Researcher: The target is a bacterial Ig domain-containing protein from Pseudomonas lalkuanensis.

Target sequence: MRTTGALGGLLTGIVGILVPSARRYDWGISGTTSRPAGNSIRVEVTSSAGVTPLGTATPAANGTWRVTVSNSSIAPSSNPGATARSAFGTVRTSPVVAQ

Starting antibody Fv, numbered sequentially along each chain: VH: QVQLEQSGAEVKKPGSSVKVSCKASGPGLTNPLVSWVRQAPGQGLEWMGRINTYYDKTNYAQKFQGRVTFTADKSTATSYMELRSLKSEDTAVYYCARRTDDLPFSGIDVWGLGTTVTVSS VL: DIVMTQSPLSLPVIPGEPASISCRSSQSLLRGVAFNFLDWYLQKPGQSPQLLIYLADDRLSGVPDRFSGSGSGTDFTLTISRVEAEDVGVYYCLQNYKRSQFTFGGGTKLEIK

Co-folded model of the target and the binder:
């Protein structure tokens, strides 16, 4: 039987600019999945250094998930984005908004 | 371990000013944001504002706009809150507070011990 | 300004029993799907406040697991599954959704019957 790990249409990215000259940023990426059990969400962002791994999340039972990184040296690109990949192969991409 | 050391208690007369210091020490405090919070006797916590000590950019709560000034001296890791034209209603404990480097998007997670300011004639 | 309303104002509890404290905001504190900008603090008698929970439900390292946060948007709850004597004090919520203007709730005093 084929299984698919659908990522929901709600993928939200935020970046907090703390000290740009010292490359200090907060990152937050959140979304939904229809397949929370046994799933792991890998997140990448577009940084000044290109596509950069941010972290992973285990979805909650209600299908929501989030990845946060505090005081990170990962600097956003001029038009930052996030890509989420489920353990079941589903991929979603969304813009990241500065906060 | 992170510590915020505040200056000692002060007794002031109405119409005067007070300047409270807050010295940061310990690892994990590269985030430049310092908040100031006060608590009058028997009352709740009241956010006064914050300073980004890297840019010296301030945000003051509207209630204090025009009466308060936040400054910082990066060479000594010390922040200051000056409150002017003191009234008896300004009698309170004044806290400095900061966000540590490991808590994303939190508001405040390290607090000083507080500085008691008493305004009496 | 975002107004934060806590209830109850006072909460007497028998040790070993659960307690719940409510915090409501005048506007949503949610960004995206799962970022609720709401923190919980405990101020024990004679002490500075201490952070318990951030982002509505993330427990700070070292905080006992009997403390949990829940809720989203405008309605938030701090739950203590079994109250202990050391839990007495005043609990505050804080919104940090609006970066230029943090707002504390009015506080809930937890005390032992």

Modeller: All structures and binding outcomes here are predictions, with no measured affinities behind them.

Researcher: What does heavy P32I do? This CDR-H1 proline rests against target V19.

Modeller: Predicted binding is essentially unchanged. Isoleucine only grazes V19, while heavy R99 gains contact with target L18. The proline's contact seems to contribute little, and the starting design remains the template.

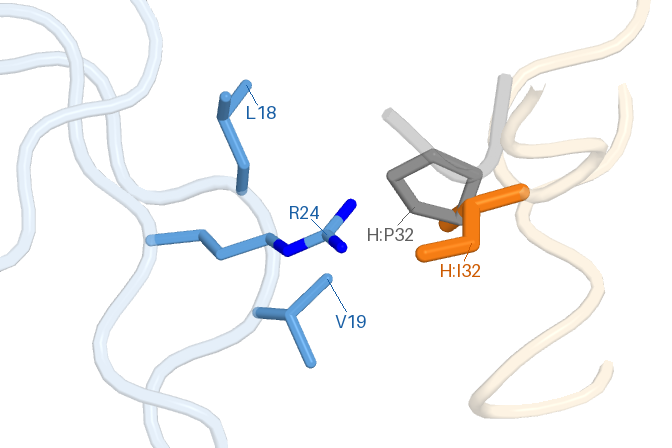
Heavy P32I near target L18, V19 and R24, with the old side chain gray, the new one orange and target residues blue. These views use one predicted model apiece and draw its polar contacts as dashes; some don't hold up in repeat predictions, and the text doesn't count them.

Researcher: And heavy Y54V + D102G? Y54, in CDR-H2, lies against target V19 and S21 and hydrogen-bonds to S21. D102, in CDR-H3, just brushes target S70.

Modeller: The pair is predicted to be neutral, so the template stays. Valine loses the tyrosine's contacts. Glycine makes a backbone hydrogen bond to S70, while heavy L103 gives up its own. The changes may offset each other, or neither may matter much here.

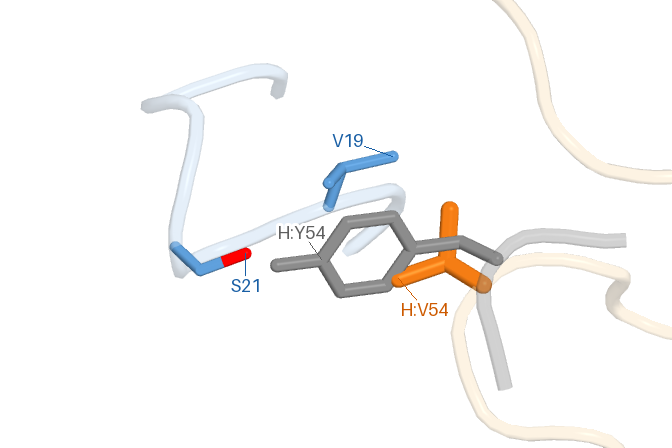
Heavy Y54V with target V19 and S21.

Researcher: What about heavy P104F + light F35P? The CDR-H3 proline touches target T68 and S70. The CDR-L1 phenylalanine covers target I14, G28, I29, S30, R66 and T68.

Modeller: This mutant is predicted to be strongly deleterious. No reliable binding arrangement emerges, so there are no new contacts to interpret. Removing a ring that spans two target strands could be costly, as could moving proline's backbone restraint from one loop to another, but the effects cannot be separated.

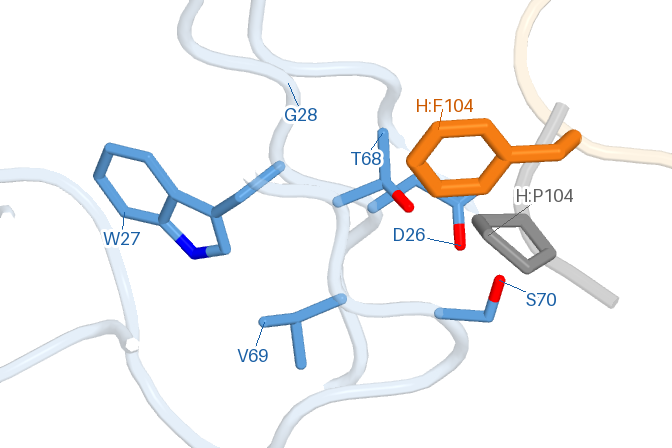
Heavy P104F with target D26, W27, G28, T68, V69 and S70.

Researcher: Take heavy L33V + D56G, in CDR-H1 and CDR-H2. Neither original residue keeps in contact with the target.

Modeller: Predicted binding is improved, and this mutant becomes the template. The new residues also stay off the target. Light R31 gains contact with target I17, while the backbone hydrogen bonds from heavy L103 to target S70 and heavy F105 to target D26 disappear. That does not explain the gain. Smaller side chains may let the loops settle differently, though neither change can be credited alone.

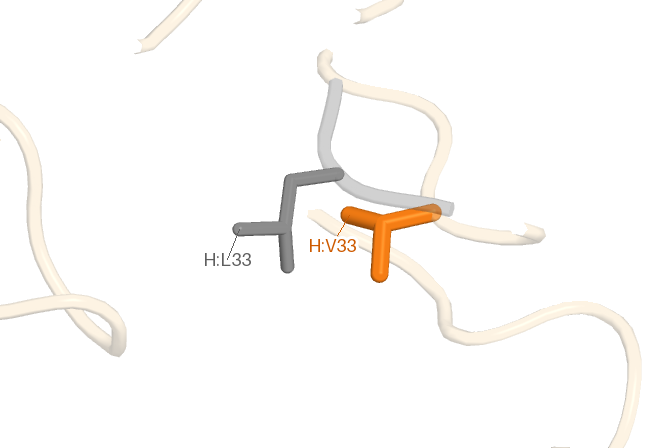
Heavy L33V, with no target residue close enough to be drawn.

Researcher: On that template, what does heavy F105P do? The CDR-H3 phenylalanine contacts target I17, V19, D26, W27, G28 and T68.

Modeller: It sharply reduces predicted binding. Proline reaches only D26 and T68, and heavy D101 and P104 lose their contacts with target S70, although heavy L103 regains its bond there. The broad aromatic ring probably anchors CDR-H3 on the strand surface, which a small, backbone-constraining proline cannot cover.

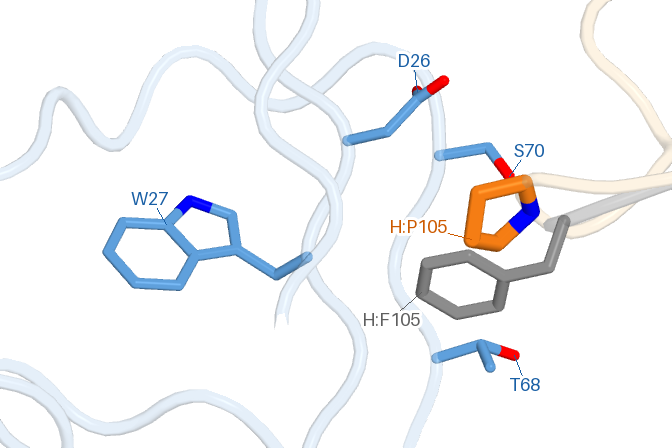
Heavy F105P with target D26, W27, T68 and S70, the old binder laid onto the new pose.

Researcher: Heavy D101, also in CDR-H3, makes a backbone hydrogen bond to target S70 and both touches and hydrogen-bonds to target N71. How does heavy D101H fare?

Modeller: It is predicted to be deleterious. Histidine makes no lasting contact and the antibody shifts, with heavy F105 leaving target V19 and T68, and heavy N31 and Y54 finding new contacts around target L18 to S21. A compact hydrogen-bond acceptor probably suits the N71 amide better than a bulkier ring does.

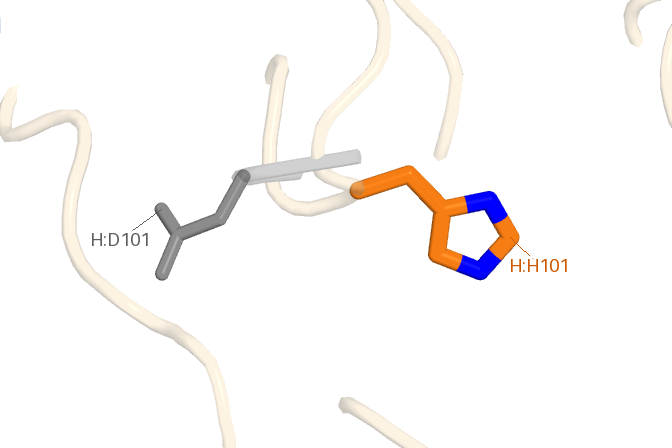
Heavy D101H, the old binder laid onto the new pose, with no target residue close enough to be drawn.

Researcher: And heavy R99Y? This CDR-H3 arginine forms a salt bridge with target D26.

Modeller: Predicted binding is reduced. Tyrosine does not engage the target, and the return of heavy F105's backbone bond to D26 fails to compensate. The exposed aspartate likely favors a long, positively charged partner.

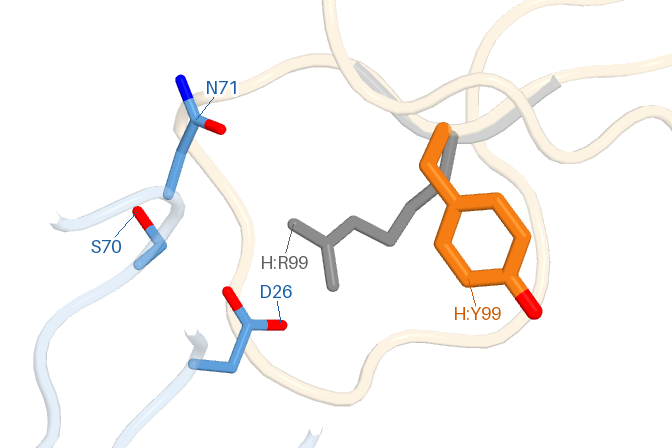
Heavy R99Y with target D26, S70 and N71.

Researcher: Light F37, in CDR-L1, only grazes target I17. What happens with light F37W?

Modeller: The prediction is strongly deleterious. Tryptophan still grazes I17, but heavy D101 loses its bond to target S70, and heavy P104 leaves target T68 and S70. Since the losses fall on the other chain, position 37 may help seat CDR-H3, with little room for a larger ring.

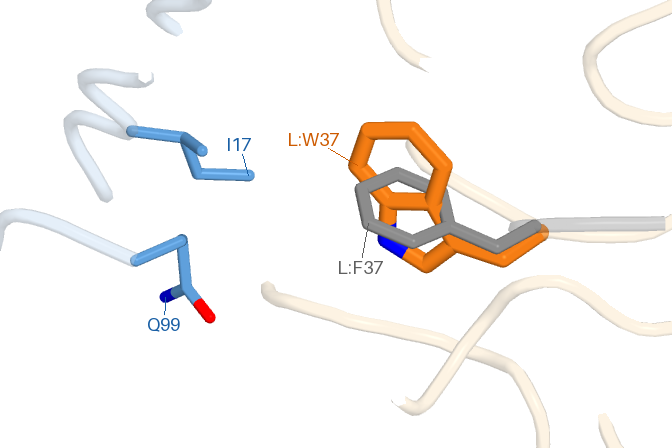
Light F37W with target I17 and Q99.

Researcher: Consider heavy Y54V + D101R. In this template Y54 touches target A22 and hydrogen-bonds to target R23, while D101 holds target S70 and N71.

Modeller: Together they reduce predicted binding. Valine is out of contact. Arginine keeps the backbone bond to S70 and still touches N71, but no longer hydrogen-bonds to it. Either loss of polar contact could be responsible, and this mutant cannot distinguish them.

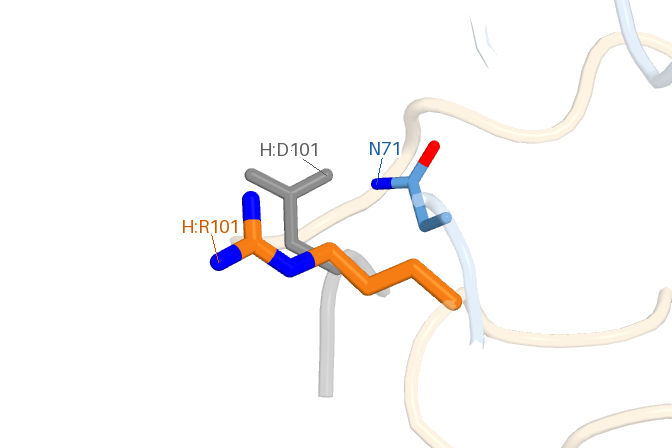
Heavy D101R with target N71.

Researcher: What of light V33L + F37M, both in CDR-L1? V33 lies along target S30, G31 and T32, with a backbone hydrogen bond to S30. F37 has its faint contact with target I17.

Modeller: This combination is predicted to be deleterious. Leucine keeps the bond and reaches target L10 and T12, but leaves T32. Methionine makes no stable contact, and light R31 loses target I17 and Q99. A longer side chain may fit the strand less closely, or the missing ring at 37 may loosen the loop.

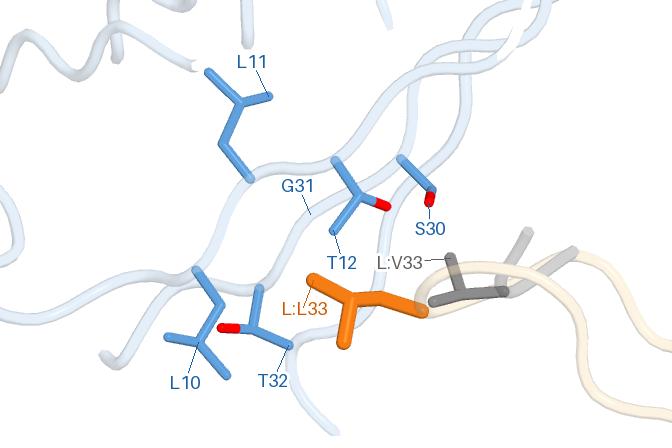
Light V33L with target L10, L11, T12, S30, G31 and T32.

Researcher: Light F37Y adds a hydroxyl to the ring that brushes target I17. What is the effect?

Modeller: Predicted binding is reduced, though less than with tryptophan. Both the new tyrosine and light R31 lose touch with I17. Such small contact changes explain little, but the site seems sensitive to extra size or polarity.

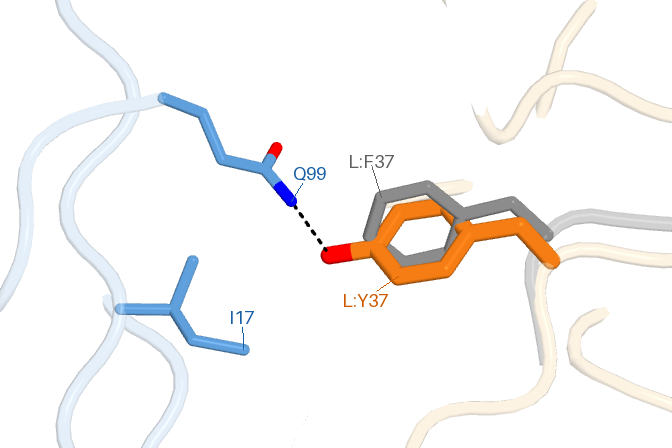
Light F37Y with target I17 and Q99.

Researcher: And heavy F105Y + light F37L? F105 spreads over target I17, V19, D26 to G28 and T68, while F37 skims I17.

Modeller: The mutant is predicted to be deleterious. Tyrosine only brushes target I14, D26 and G28, and leucine is off the target. Heavy D101 loses its bond to target S70 and its close fit against N71, and heavy P104 leaves T68. CDR-H3 appears less well seated, which could reflect the added hydroxyl, weaker support from position 37, or both.

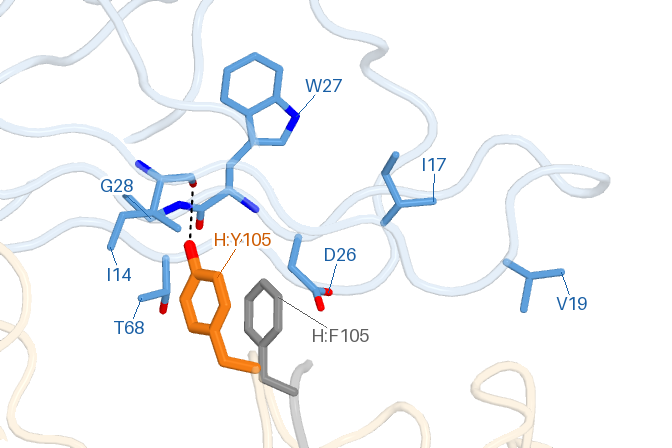
Heavy F105Y with target I14, I17, V19, D26, W27, G28 and T68.

Researcher: Light D58, in CDR-L2, makes a salt bridge with target R66. What does light D58W give?

Modeller: Reduced predicted binding. Tryptophan lies against R66 and target T68, but the salt bridge is gone, and light V33 leaves target T32. An aromatic ring can sit favorably against arginine, yet here the complementary charge seems worth more.

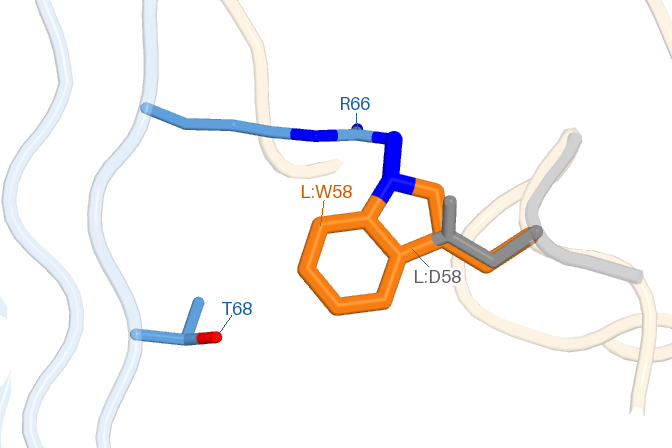
Light D58W with target R66 and T68.

Researcher: How about heavy F105A + light D57E? F105 has its broad contact around target D26 to G28, and D57, in CDR-L2, also forms a salt bridge with target R66.

Modeller: Predicted binding is greatly reduced. Glutamate preserves the salt bridge, whereas alanine loses the ring's contacts. Heavy D101 also loses its bond to target S70, and heavy P104 leaves target T68. The missing ring is the likelier cause, consistent with F105P, although a cost from the longer acid cannot be excluded.

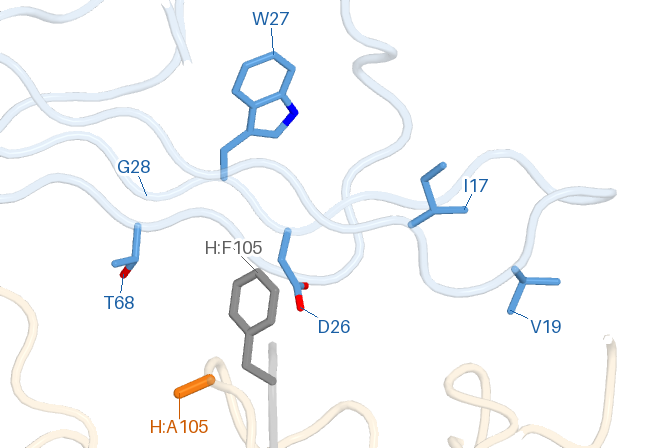
Heavy F105A with target I17, V19, D26, W27, G28 and T68.

Researcher: What does heavy Y54V do alone, given the tyrosine's contact with target A22 and hydrogen bond to target R23?

Modeller: It is predicted to be deleterious. Valine is short, lacks a hydroxyl and makes neither contact. This change could therefore account for the result with heavy D101R. It was tolerated alongside heavy D102G in the starting design, where Y54 had different partners, so the tyrosine's value seems to depend on context.

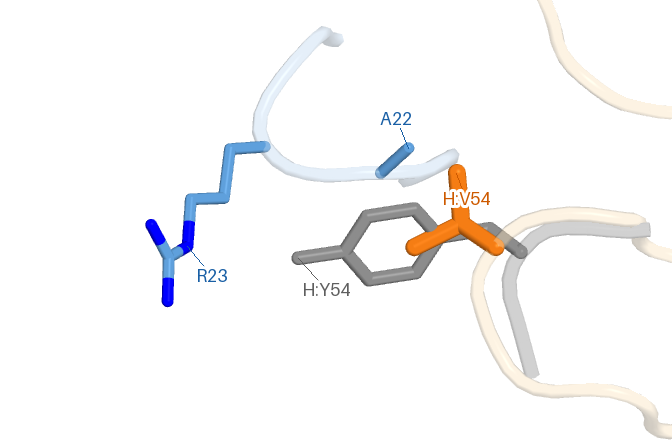
Heavy Y54V with target A22 and R23.

Researcher: And heavy G107V? This CDR-H3 glycine has no lasting contact with the target.

Modeller: The change is predicted to be beneficial, and it enters the template. Valine does not touch the target either. Heavy F105 regains its backbone bond to target D26 but leaves G28, while light F35 leaves target T68 and light L55 leaves target R66. These shifts offer no clear explanation. Replacing flexible glycine with a branched residue may steady the loop.

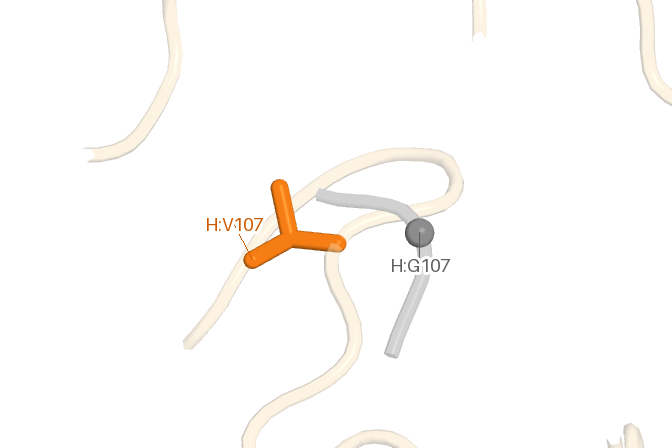
Heavy G107V, with no target residue close enough to be drawn.

Researcher: What about heavy D101A + F105L? D101 now touches and hydrogen-bonds to target N71. F105 contacts target D26, W27 and T68, with its backbone bond to D26.

Modeller: This mutant is predicted to be strongly deleterious. Alanine touches N71 without the hydrogen bond, and leucine trades the ring's contacts for target I14. Light F35 and L55 recover their lost contacts, which does not compensate. CDR-H3 probably loses both a polar and an aromatic anchor, though their shares are unknown.

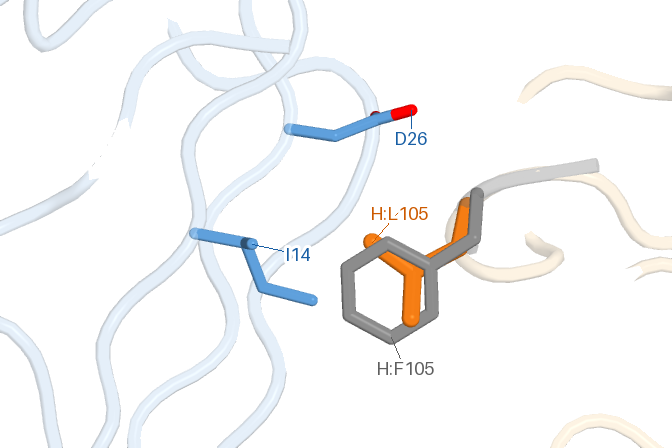
Heavy F105L with target I14 and D26, the old binder laid onto the new pose.

Researcher: Which design comes out best overall?

Modeller: The one carrying heavy L33V + D56G + G107V. Its predicted binding is greatly improved over the start, and its interface is modelled with confidence.

Its sequence is: VH: QVQLEQSGAEVKKPGSSVKVSCKASGPGLTNPVVSWVRQAPGQGLEWMGRINTYYGKTNYAQKFQGRVTFTADKSTATSYMELRSLKSEDTAVYYCARRTDDLPFSVIDVWGLGTTVTVSS VL: DIVMTQSPLSLPVIPGEPASISCRSSQSLLRGVAFNFLDWYLQKPGQSPQLLIYLADDRLSGVPDRFSGSGSGTDFTLTISRVEAEDVGVYYCLQNYKRSQFTFGGGTKLEIK

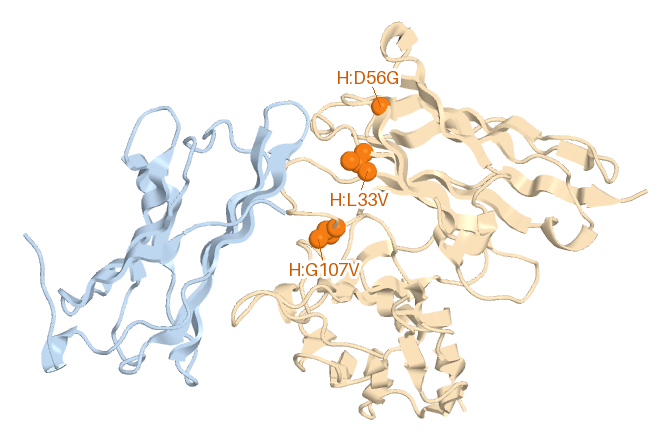
The whole final complex, with the target pale blue, the binder pale orange and side chains that differ from the start as orange spheres.

Researcher: What does this target want from a binder?

Modeller: The predictions favor complementary charges on its strands: arginine at heavy 99 for target D26, and acids at light 57 and 58 for target R66. They favor phenylalanine at heavy 105 against target D26, W27 and T68, and aspartate at heavy 101 to hydrogen-bond with target N71.

The best model also has heavy P104 against target T68, light F35 across target G28 to S30 and R66, and small light V33 and A34 making backbone bonds to target S30 and R66. Support for these particular side chains comes only from combined changes or from the structure itself.

The predictions argue against removing the charge pairs, replacing heavy F105, enlarging light F37 despite its slight target contact, or trimming heavy Y54 where it reaches target R23. The predicted gains come from loop positions that do not touch the target, which suggests keeping the contact residues and adjusting the loops that hold them.